User: The target is a transcription elongation factor family protein from Alteromonadales.

Target sequence: MGENMNTRPNIVISCVDMAVIEHHLDETRLPREFLDELEVELARAKIVEPNVMPANVACLNRQVTFKVLETGKVFTKTLTAPDQVDKYDDSLSVFAPLGAALIGLSVGQSIQWKTNRGLQSVEIVHVAS

Starting binder sequence: NNEDLDPNSFAGKLYRIYELLVEEHAELTAEEGQGSKKEQKKRKKSKKLIAKYIKDHDEFFGQ

Co-folded model of the target and the binder:
């Protein structure tokens, strides 16, 4: 990573997952500000072929375990496309704000997250593929 | 000094995005029954998804 602008960690997304996400951007009715921000973040992704996708990266159809560092709460969710949220009992859509923030991150990476309780940090602790 | 915060980060705007989701859910509710059958089906799917997104946010950071 050469360009540093106090932005989020680099993310890795497969070309197949990117195509799925882009398809749903056109069909999902979500606030325009959210969609615009998501498109900016996706444009920063390193795009890879599915067969070289690292096993420790959060991507569609993988279970992702993450921790809210300030509270110690831990969650395990399967990242999905919006039309797949009923496929899993523990689904988290990549178009949900946290799902969008986690897609493409690796185990050990974290993001800072502004809530009505202040700034919180979410770290990926495990990915099951 | 909030000007030193990460002002344009996607994750840094999540509270505002949560509020926008609540507003969008209300707009979709106000539009119930309008439009073609295809438009009504898409709106119902969107409303259900947004309700889930709101519920997930409250689970992760509520309490």
């Amino acid at each position: 990573m050469g360009e540093n602008m106090n932005t989020r960690p680099n993310i890795v997304i497969s070309c197949v997952d990117m195509a799925v996400i882009e398809h749903h951007l056109d069909e999902t009715r979500l606030p325009r500000e959210f969609l615009d921000e998501l498109e900016v973040e996706l444009a920063r992704a390193k795009i890879v072929e599915p067969n070289v996708m690292p096993a420790n990266v959060a991507c569609l159809n993988r279970q992702v375990t993450f921790k809210v560092l300030e509270t110690g709460k831990v969650f395990t969710k399967t990242l999905t496309a919006p039309d797949q949220v009923d496929k899993y009992d523990d689904s988290l859509s990549v178009f949900a704000p946290l799902g969008a923030a986690l897609i493409g991150l690796s185990v050990g990476q974290s993001i800072q997250w502004k809530t009505n309780r202040g700034l919180q940090s979410v770290e990926i602790v495990h990915v099951a593929s | 000094n909030n000007e030193d915060l990460d002002p344009n980060s996607f994750a840094g705007k999540l509270y505002r995005i949560y509020e926008l989701l609540v507003e969008e859910h209300a707009e979709l509710t106000a539009e119930e029954g309008q439009g073609s059958k295809k438009e009504q089906k898409k709106r119902k799917k969107s409303k259900k998804l947004i309700a889930k997104y709101i519920k997930d946010h409250d689970e992760f950071f509520g309490q």

Expert: All structures and binding effects here are computed rather than measured, and they may be mistaken.

User: What does Y15L in the binder do to the interaction with the target?

Expert: Nothing notable; the predicted interaction holds. Tyr15, in the binder's first helix, lies against target Lys114, Thr115 and Asn116. Leucine keeps the latter two contacts and forms a backbone-to-backbone hydrogen bond with Lys114. The starting design remains the running best.

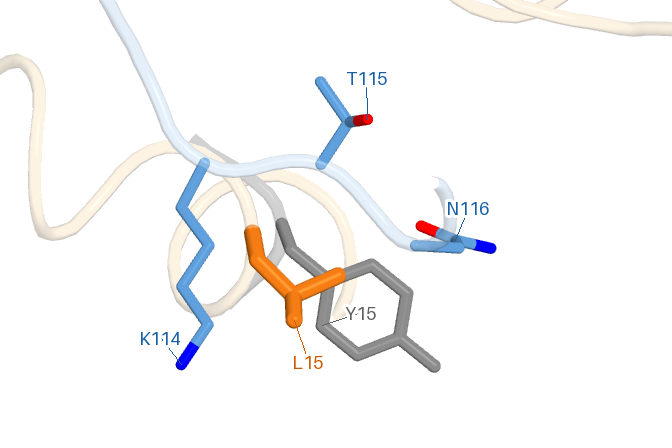
Y15L beside target Lys114, Thr115 and Asn116, with the old side chain gray, the new one orange and target residues blue. Throughout, dashed lines are the polar contacts of just the one model drawn; some don't hold up in repeat predictions, and the text doesn't count them.

User: Does the F10Y variant enhance binding?

Expert: No, predicted binding is essentially unaltered, so Phe10 stays. This binder loop residue touches target Arg8, Phe34, Glu37, Glu41, Ala100 and Ala101. Tyrosine gives up Phe34 and Glu37 but keeps the rest, suggesting that the site tolerates a hydroxyl without rewarding it.

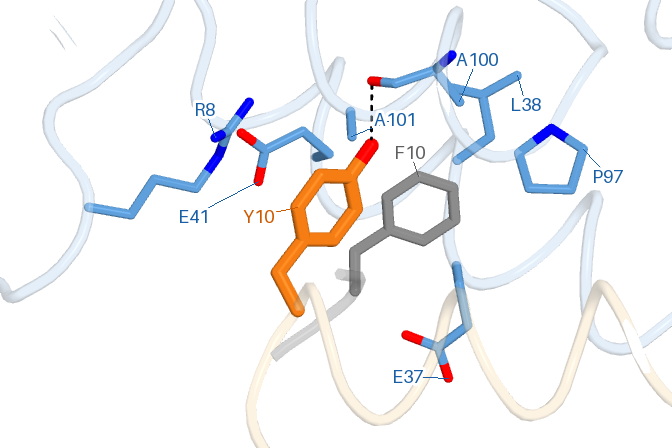
F10Y among target Arg8, Glu37, Glu41, Ala100 and Ala101.

User: Is the I17A variant a stronger or weaker binder than the running best?

Expert: Neither; it is predicted to be about on par and is not kept. Ile17, in the first helix, meets target Phe34 and Pro97. Alanine reaches only Phe34, but binder Leu14 gains target Ala101, which may compensate.

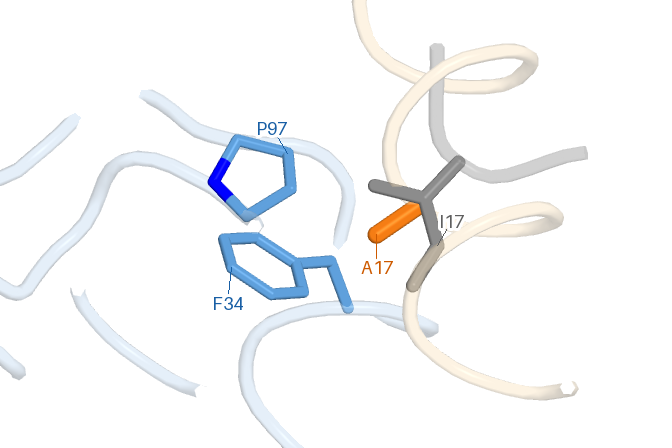
I17A next to target Phe34 and Pro97.

User: Describe the change in predicted affinity resulting from L49Q.

Expert: Predicted affinity rises sharply, and this variant becomes the running best. Leu49, in the second helix, rests on target Pro82 and Val85, whereas glutamine only grazes Thr28 and Pro82. Elsewhere, binder Phe10 gains target Leu38, binder Leu21 gains target Phe34, and binder Phe61 trades target Thr115 for Leu98. A polar residue here may let the binder settle better onto the hydrophobic surface.

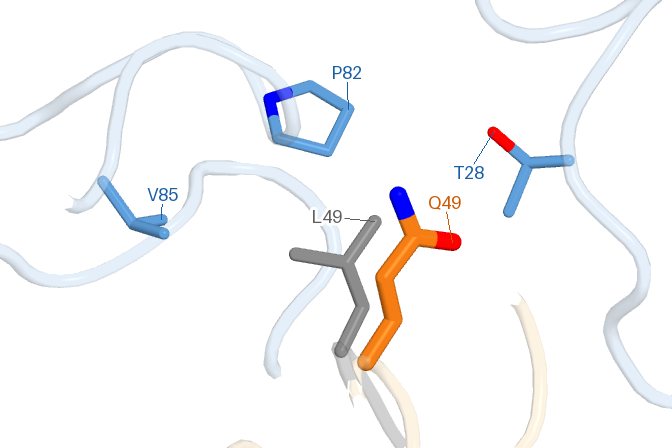
L49Q near target Thr28, Pro82 and Val85.

User: Say what I50V does to the interaction.

Expert: It greatly loosens the predicted interaction, so Ile50 stays. Isoleucine in the second helix sits against target Leu30, while valine, one carbon shorter, just brushes Arg29 and Leu30. Binder Phe10 also loses target Leu38, and binder Ile17 loses target Pro97. The extra reach seems to help seat the binder.

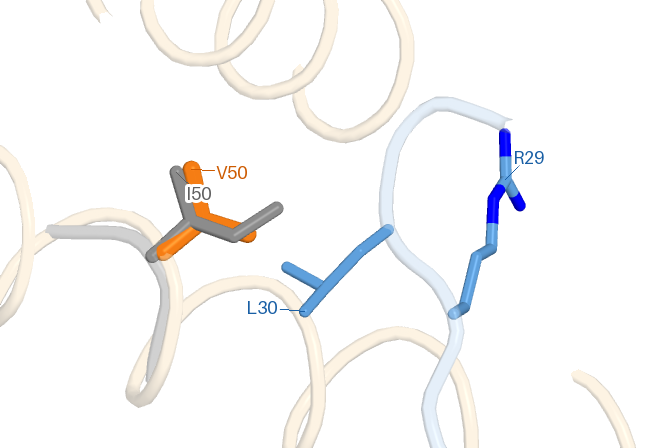
I50V beside target Arg29 and Leu30.

User: Does D56L enhance binding?

Expert: No, it strongly reduces predicted binding and is dropped. Asp56, in the second helix, touches target Leu92. Leucine might seem a natural partner for that residue, but the variant cannot be placed reliably on the target, so contacts do not explain the loss.

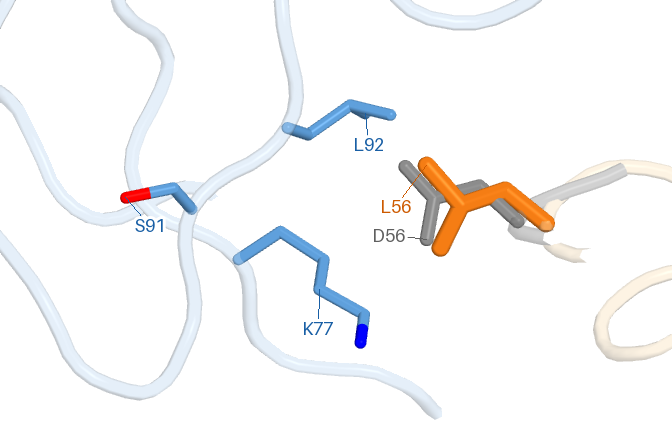
D56L with target Lys77, Ser91 and Leu92.

User: Is the F60V variant stronger or weaker than the running best?

Expert: Much weaker in the prediction, so Phe60 stays. Its ring, at the end of the second helix, lies among target Phe66, Phe75, Lys77, Leu92 and Leu98. Valine loses Lys77 and Leu92, and the binder's neighboring Glu59 and Phe61 lose contacts too. This largely hydrophobic pocket probably needs a bigger side chain.

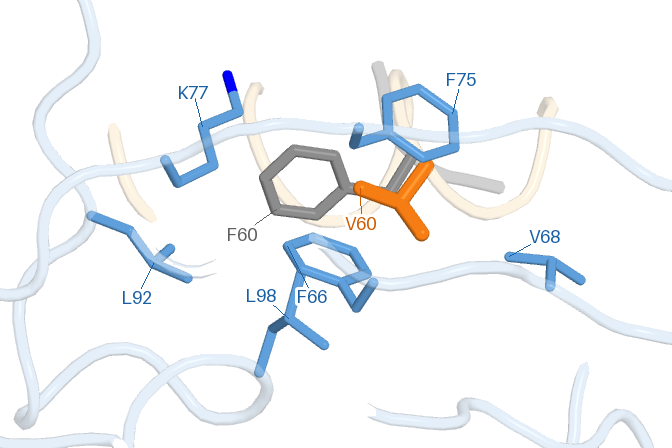
F60V among target Phe66, Phe75, Lys77, Leu92 and Leu98.

User: How does predicted affinity change with L21P?

Expert: Predicted affinity falls steeply, and the replacement is discarded. Leu21 contacts target Pro31, Phe34 and Pro97; with proline, no dependable bound arrangement emerges. Proline lacks the backbone amide hydrogen that a helix uses, so it plausibly distorts the first helix.

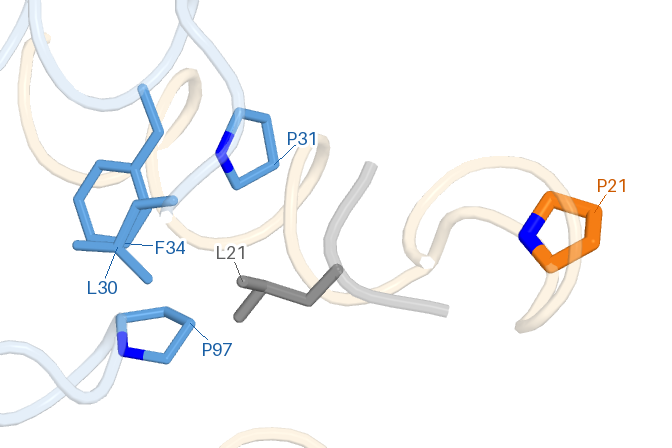
L21P laid onto the earlier design's pose, near target Leu30, Pro31, Phe34 and Pro97.

User: What does Y15L do to the interaction now that the binder carries Gln49?

Expert: It loosens the predicted interaction considerably and is not kept. Tyr15 here touches target Thr115 and Asn116, while leucine touches Lys114 and Thr115. That small shift does not explain the drop. The same replacement is neutral in the starting design, so its effect depends on the rest of the binder.

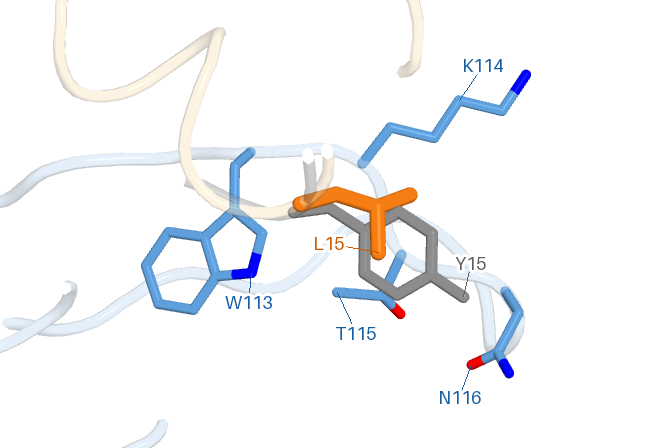
Y15L beside target Trp113, Lys114, Thr115 and Asn116.

User: Does the I17S variant enhance binding?

Expert: No, predicted binding is greatly reduced, so Ile17 stays. Serine still touches target Phe34 and Pro97, but binder Phe10 loses target Phe34, Glu37 and Leu38. Since alanine is tolerated in the starting design, a polar hydroxyl on this nonpolar patch may matter more than size, though the backgrounds differ.

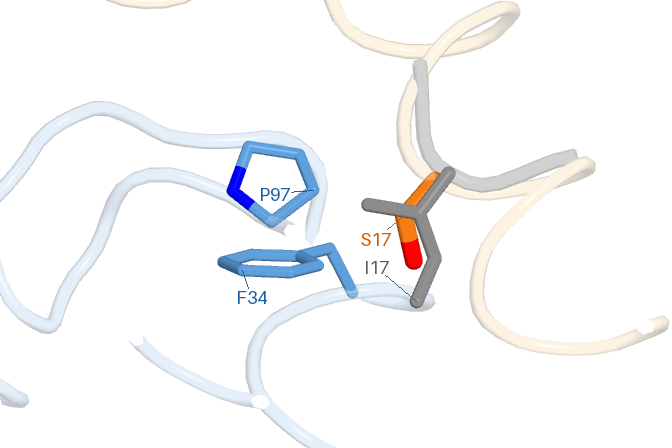
I17S against target Phe34 and Pro97.

User: Is the Q49Y variant a stronger or weaker binder?

Expert: Far weaker, as modelled, so Gln49 stays. Tyrosine presses against target Thr28 and Pro82, which glutamine only skims. Binder Glu27 and Ser46 pick up target Arg29, but binder Tyr53 loses target Leu30. Both leucine and tyrosine make firmer contact here than glutamine and fare worse, suggesting that a light touch suits this spot.

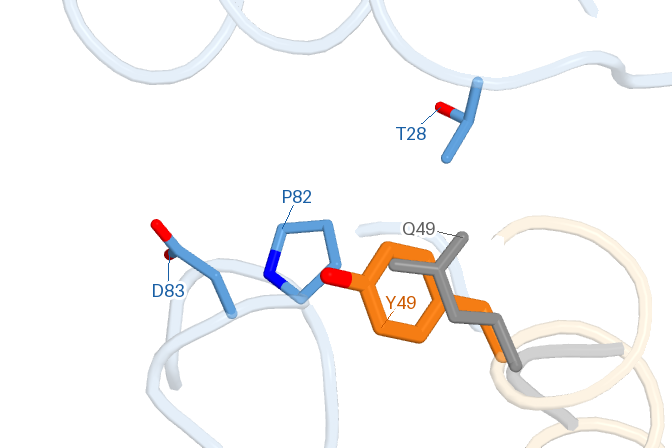
Q49Y near target Thr28, Pro82 and Asp83.

User: Describe the change in predicted affinity resulting from Y15D.

Expert: Predicted affinity rises, and this variant, which retains Gln49, becomes the running best. Aspartate keeps tyrosine's contact with target Thr115 and drops Asn116, while binder His57 gains target Pro97. A small charged residue may suit this polar stretch better than a ring or leucine, although no salt bridge appears.

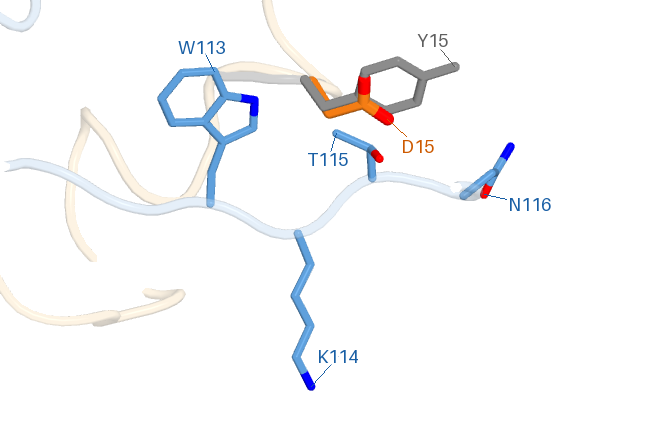
Y15D beside target Trp113, Lys114, Thr115 and Asn116.

User: What does L20F do to the interaction?

Expert: It markedly loosens the predicted interaction, so Leu20 stays. Leucine in the first helix touches target Pro31 and Glu33; phenylalanine keeps only Pro31. Binder Leu14 and Leu21 also lose target Ala101 and Phe34, respectively, as though the ring nudges the helix out of place.

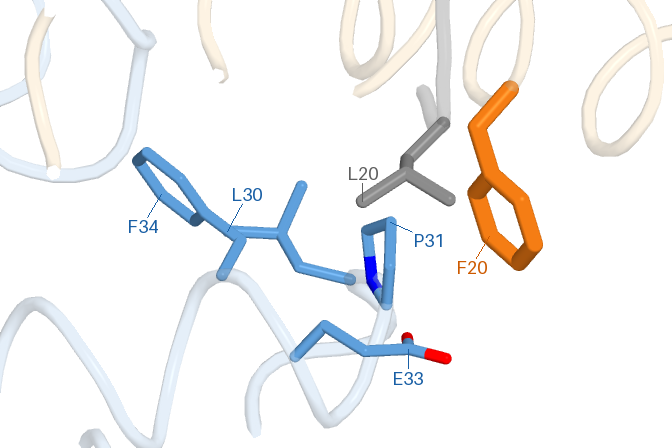
L20F near target Leu30, Pro31, Glu33 and Phe34.

User: Does L21Y enhance binding?

Expert: No, computed binding is about the same, and Leu21 stays. Tyrosine keeps leucine's contacts with target Pro31, Phe34 and Pro97, adds Leu30 and hydrogen bonds to the Phe95 backbone. Binder Tyr53 loses target Leu30, however, which may offset those gains.

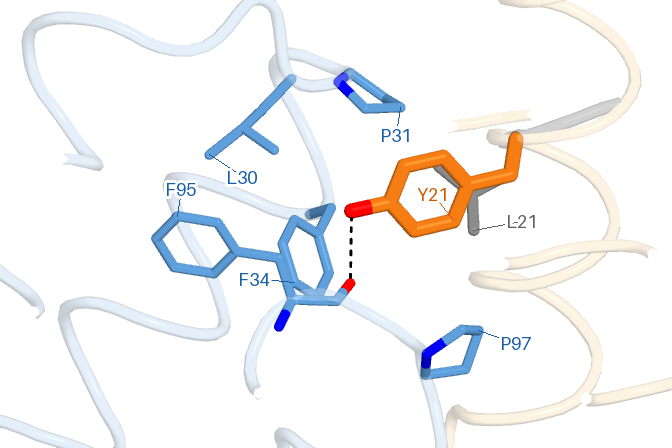
L21Y among target Leu30, Pro31, Phe34, Phe95 and Pro97.

User: Is the E3D variant stronger or weaker than the running best?

Expert: Neither; it is predicted to be about level and is not carried forward. Glu3, in the binder's opening loop, only glances off target Gln112. The shorter aspartate hydrogen bonds to the backbone of target Ser110, but such a peripheral bond probably adds little.

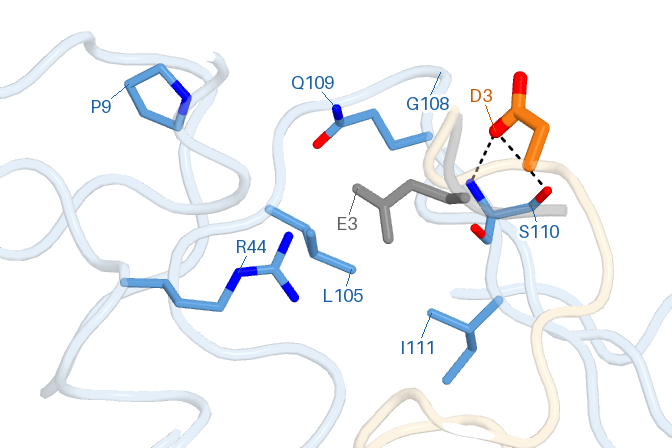
E3D near target Gln109, Ser110 and Ile111.

User: How does A11M change predicted affinity?

Expert: Predicted affinity falls, so Ala11 stays. This loop residue touches target Ile111, and methionine extends to Glu41 and Ala101 as well, while binder Leu5 loses target Lys114. The longer side chain may crowd the loop.

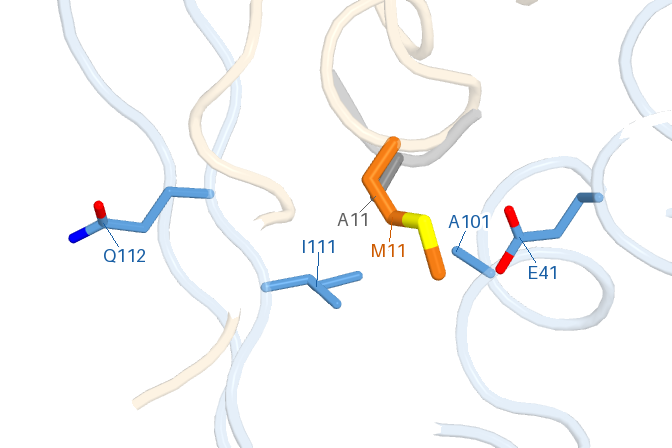
A11M among target Glu41, Ala101, Ile111 and Gln112.

User: Say what L20W does to the interaction.

Expert: It loosens the predicted interaction a great deal and is dropped. Like phenylalanine, tryptophan keeps target Pro31 but loses Glu33. Binder Ala11, Leu14 and Leu21 each lose a contact too, reinforcing the inference that aromatic bulk fits poorly here.

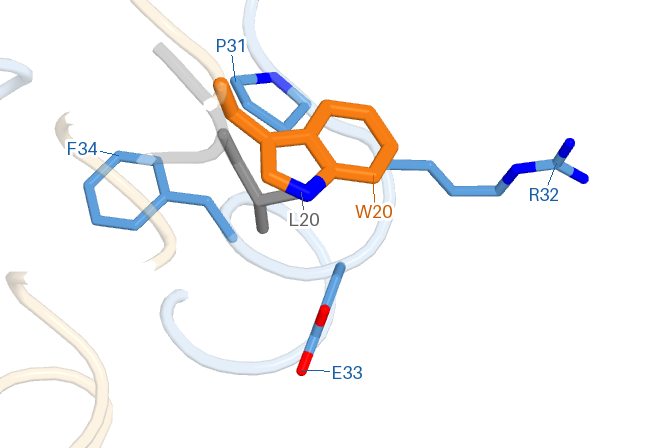
L20W beside target Pro31, Arg32, Glu33 and Phe34.

User: Does the K52I variant enhance binding?

Expert: No, predicted binding hardly changes, and Lys52 stays. From the second helix, lysine touches target Val85 and hydrogen bonds to the Ser91 backbone. Isoleucine makes no lasting contact with the target, so those interactions appear dispensable.

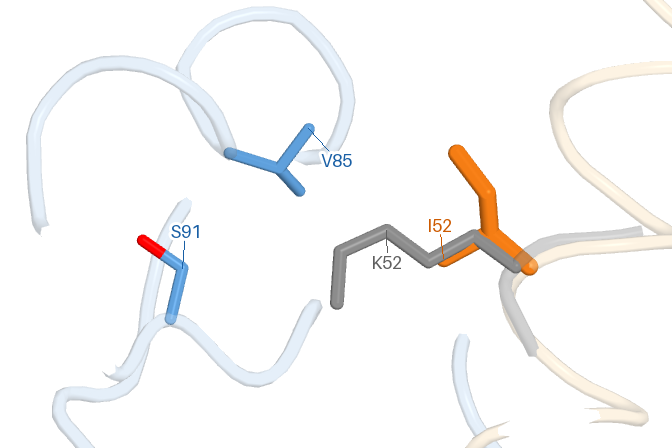
K52I near target Val85 and Ser91.

User: Is the E59L variant a stronger or weaker binder?

Expert: Neither; the prediction puts it about on par, and Glu59 stays. Glutamate in the second helix touches target Phe75 and forms a salt bridge with Lys77. Leucine keeps only Phe75, so the bridge may contribute little, or better hydrophobic contact may make up for it.

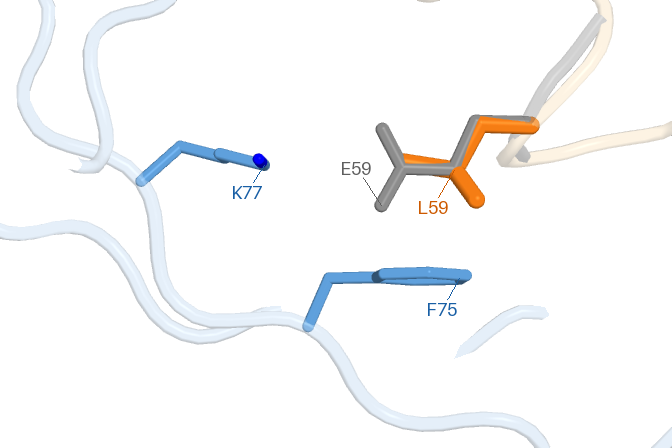
E59L next to target Phe75 and Lys77.

User: Which design comes out best overall?

Expert: The one carrying L49Q and Y15D, which is predicted to bind far better than the starting design.

Final binder sequence: NNEDLDPNSFAGKLDRIYELLVEEHAELTAEEGQGSKKEQKKRKKSKKQIAKYIKDHDEFFGQ

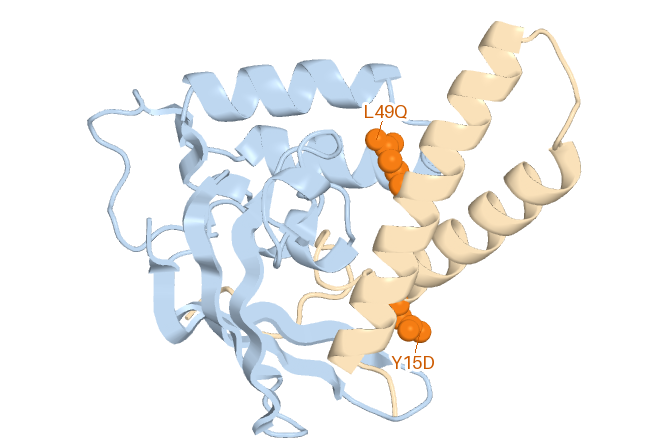
The final complex, with the target pale blue, the binder pale orange and the side chains that differ from the start as orange spheres.

User: What does this target want from a binder?

Expert: The predictions favor a hydrophobic interface with well-matched side chains. They favor a large residue like binder Phe60 in the pocket around target Phe66, Phe75 and Leu98, and the full reach of binder Ile50 against target Leu30. Around target Pro31, Phe34 and Pro97, they favor leucine at binder position 20, a nonpolar residue at 17, and leucine or tyrosine at 21. Either aromatic tried at 10 serves near target Ala100 and Ala101. Binder Leu14, Tyr53 and Phe61 also line the modelled interface, but are untested.

At the margins, the predictions favor polar residues in the binder: glutamine at 49, aspartate at 15 and the original aspartate at 56. Positions 3, 52 and 59 tolerate the replacements tried. The predictions argue against shrinking 50 or 60, aromatics at 20, tyrosine at 49, methionine at 11, serine at 17, proline at 21, and leucine at 56 or, alongside Gln49, at 15. Extra contacts alone do not reliably improve predicted binding.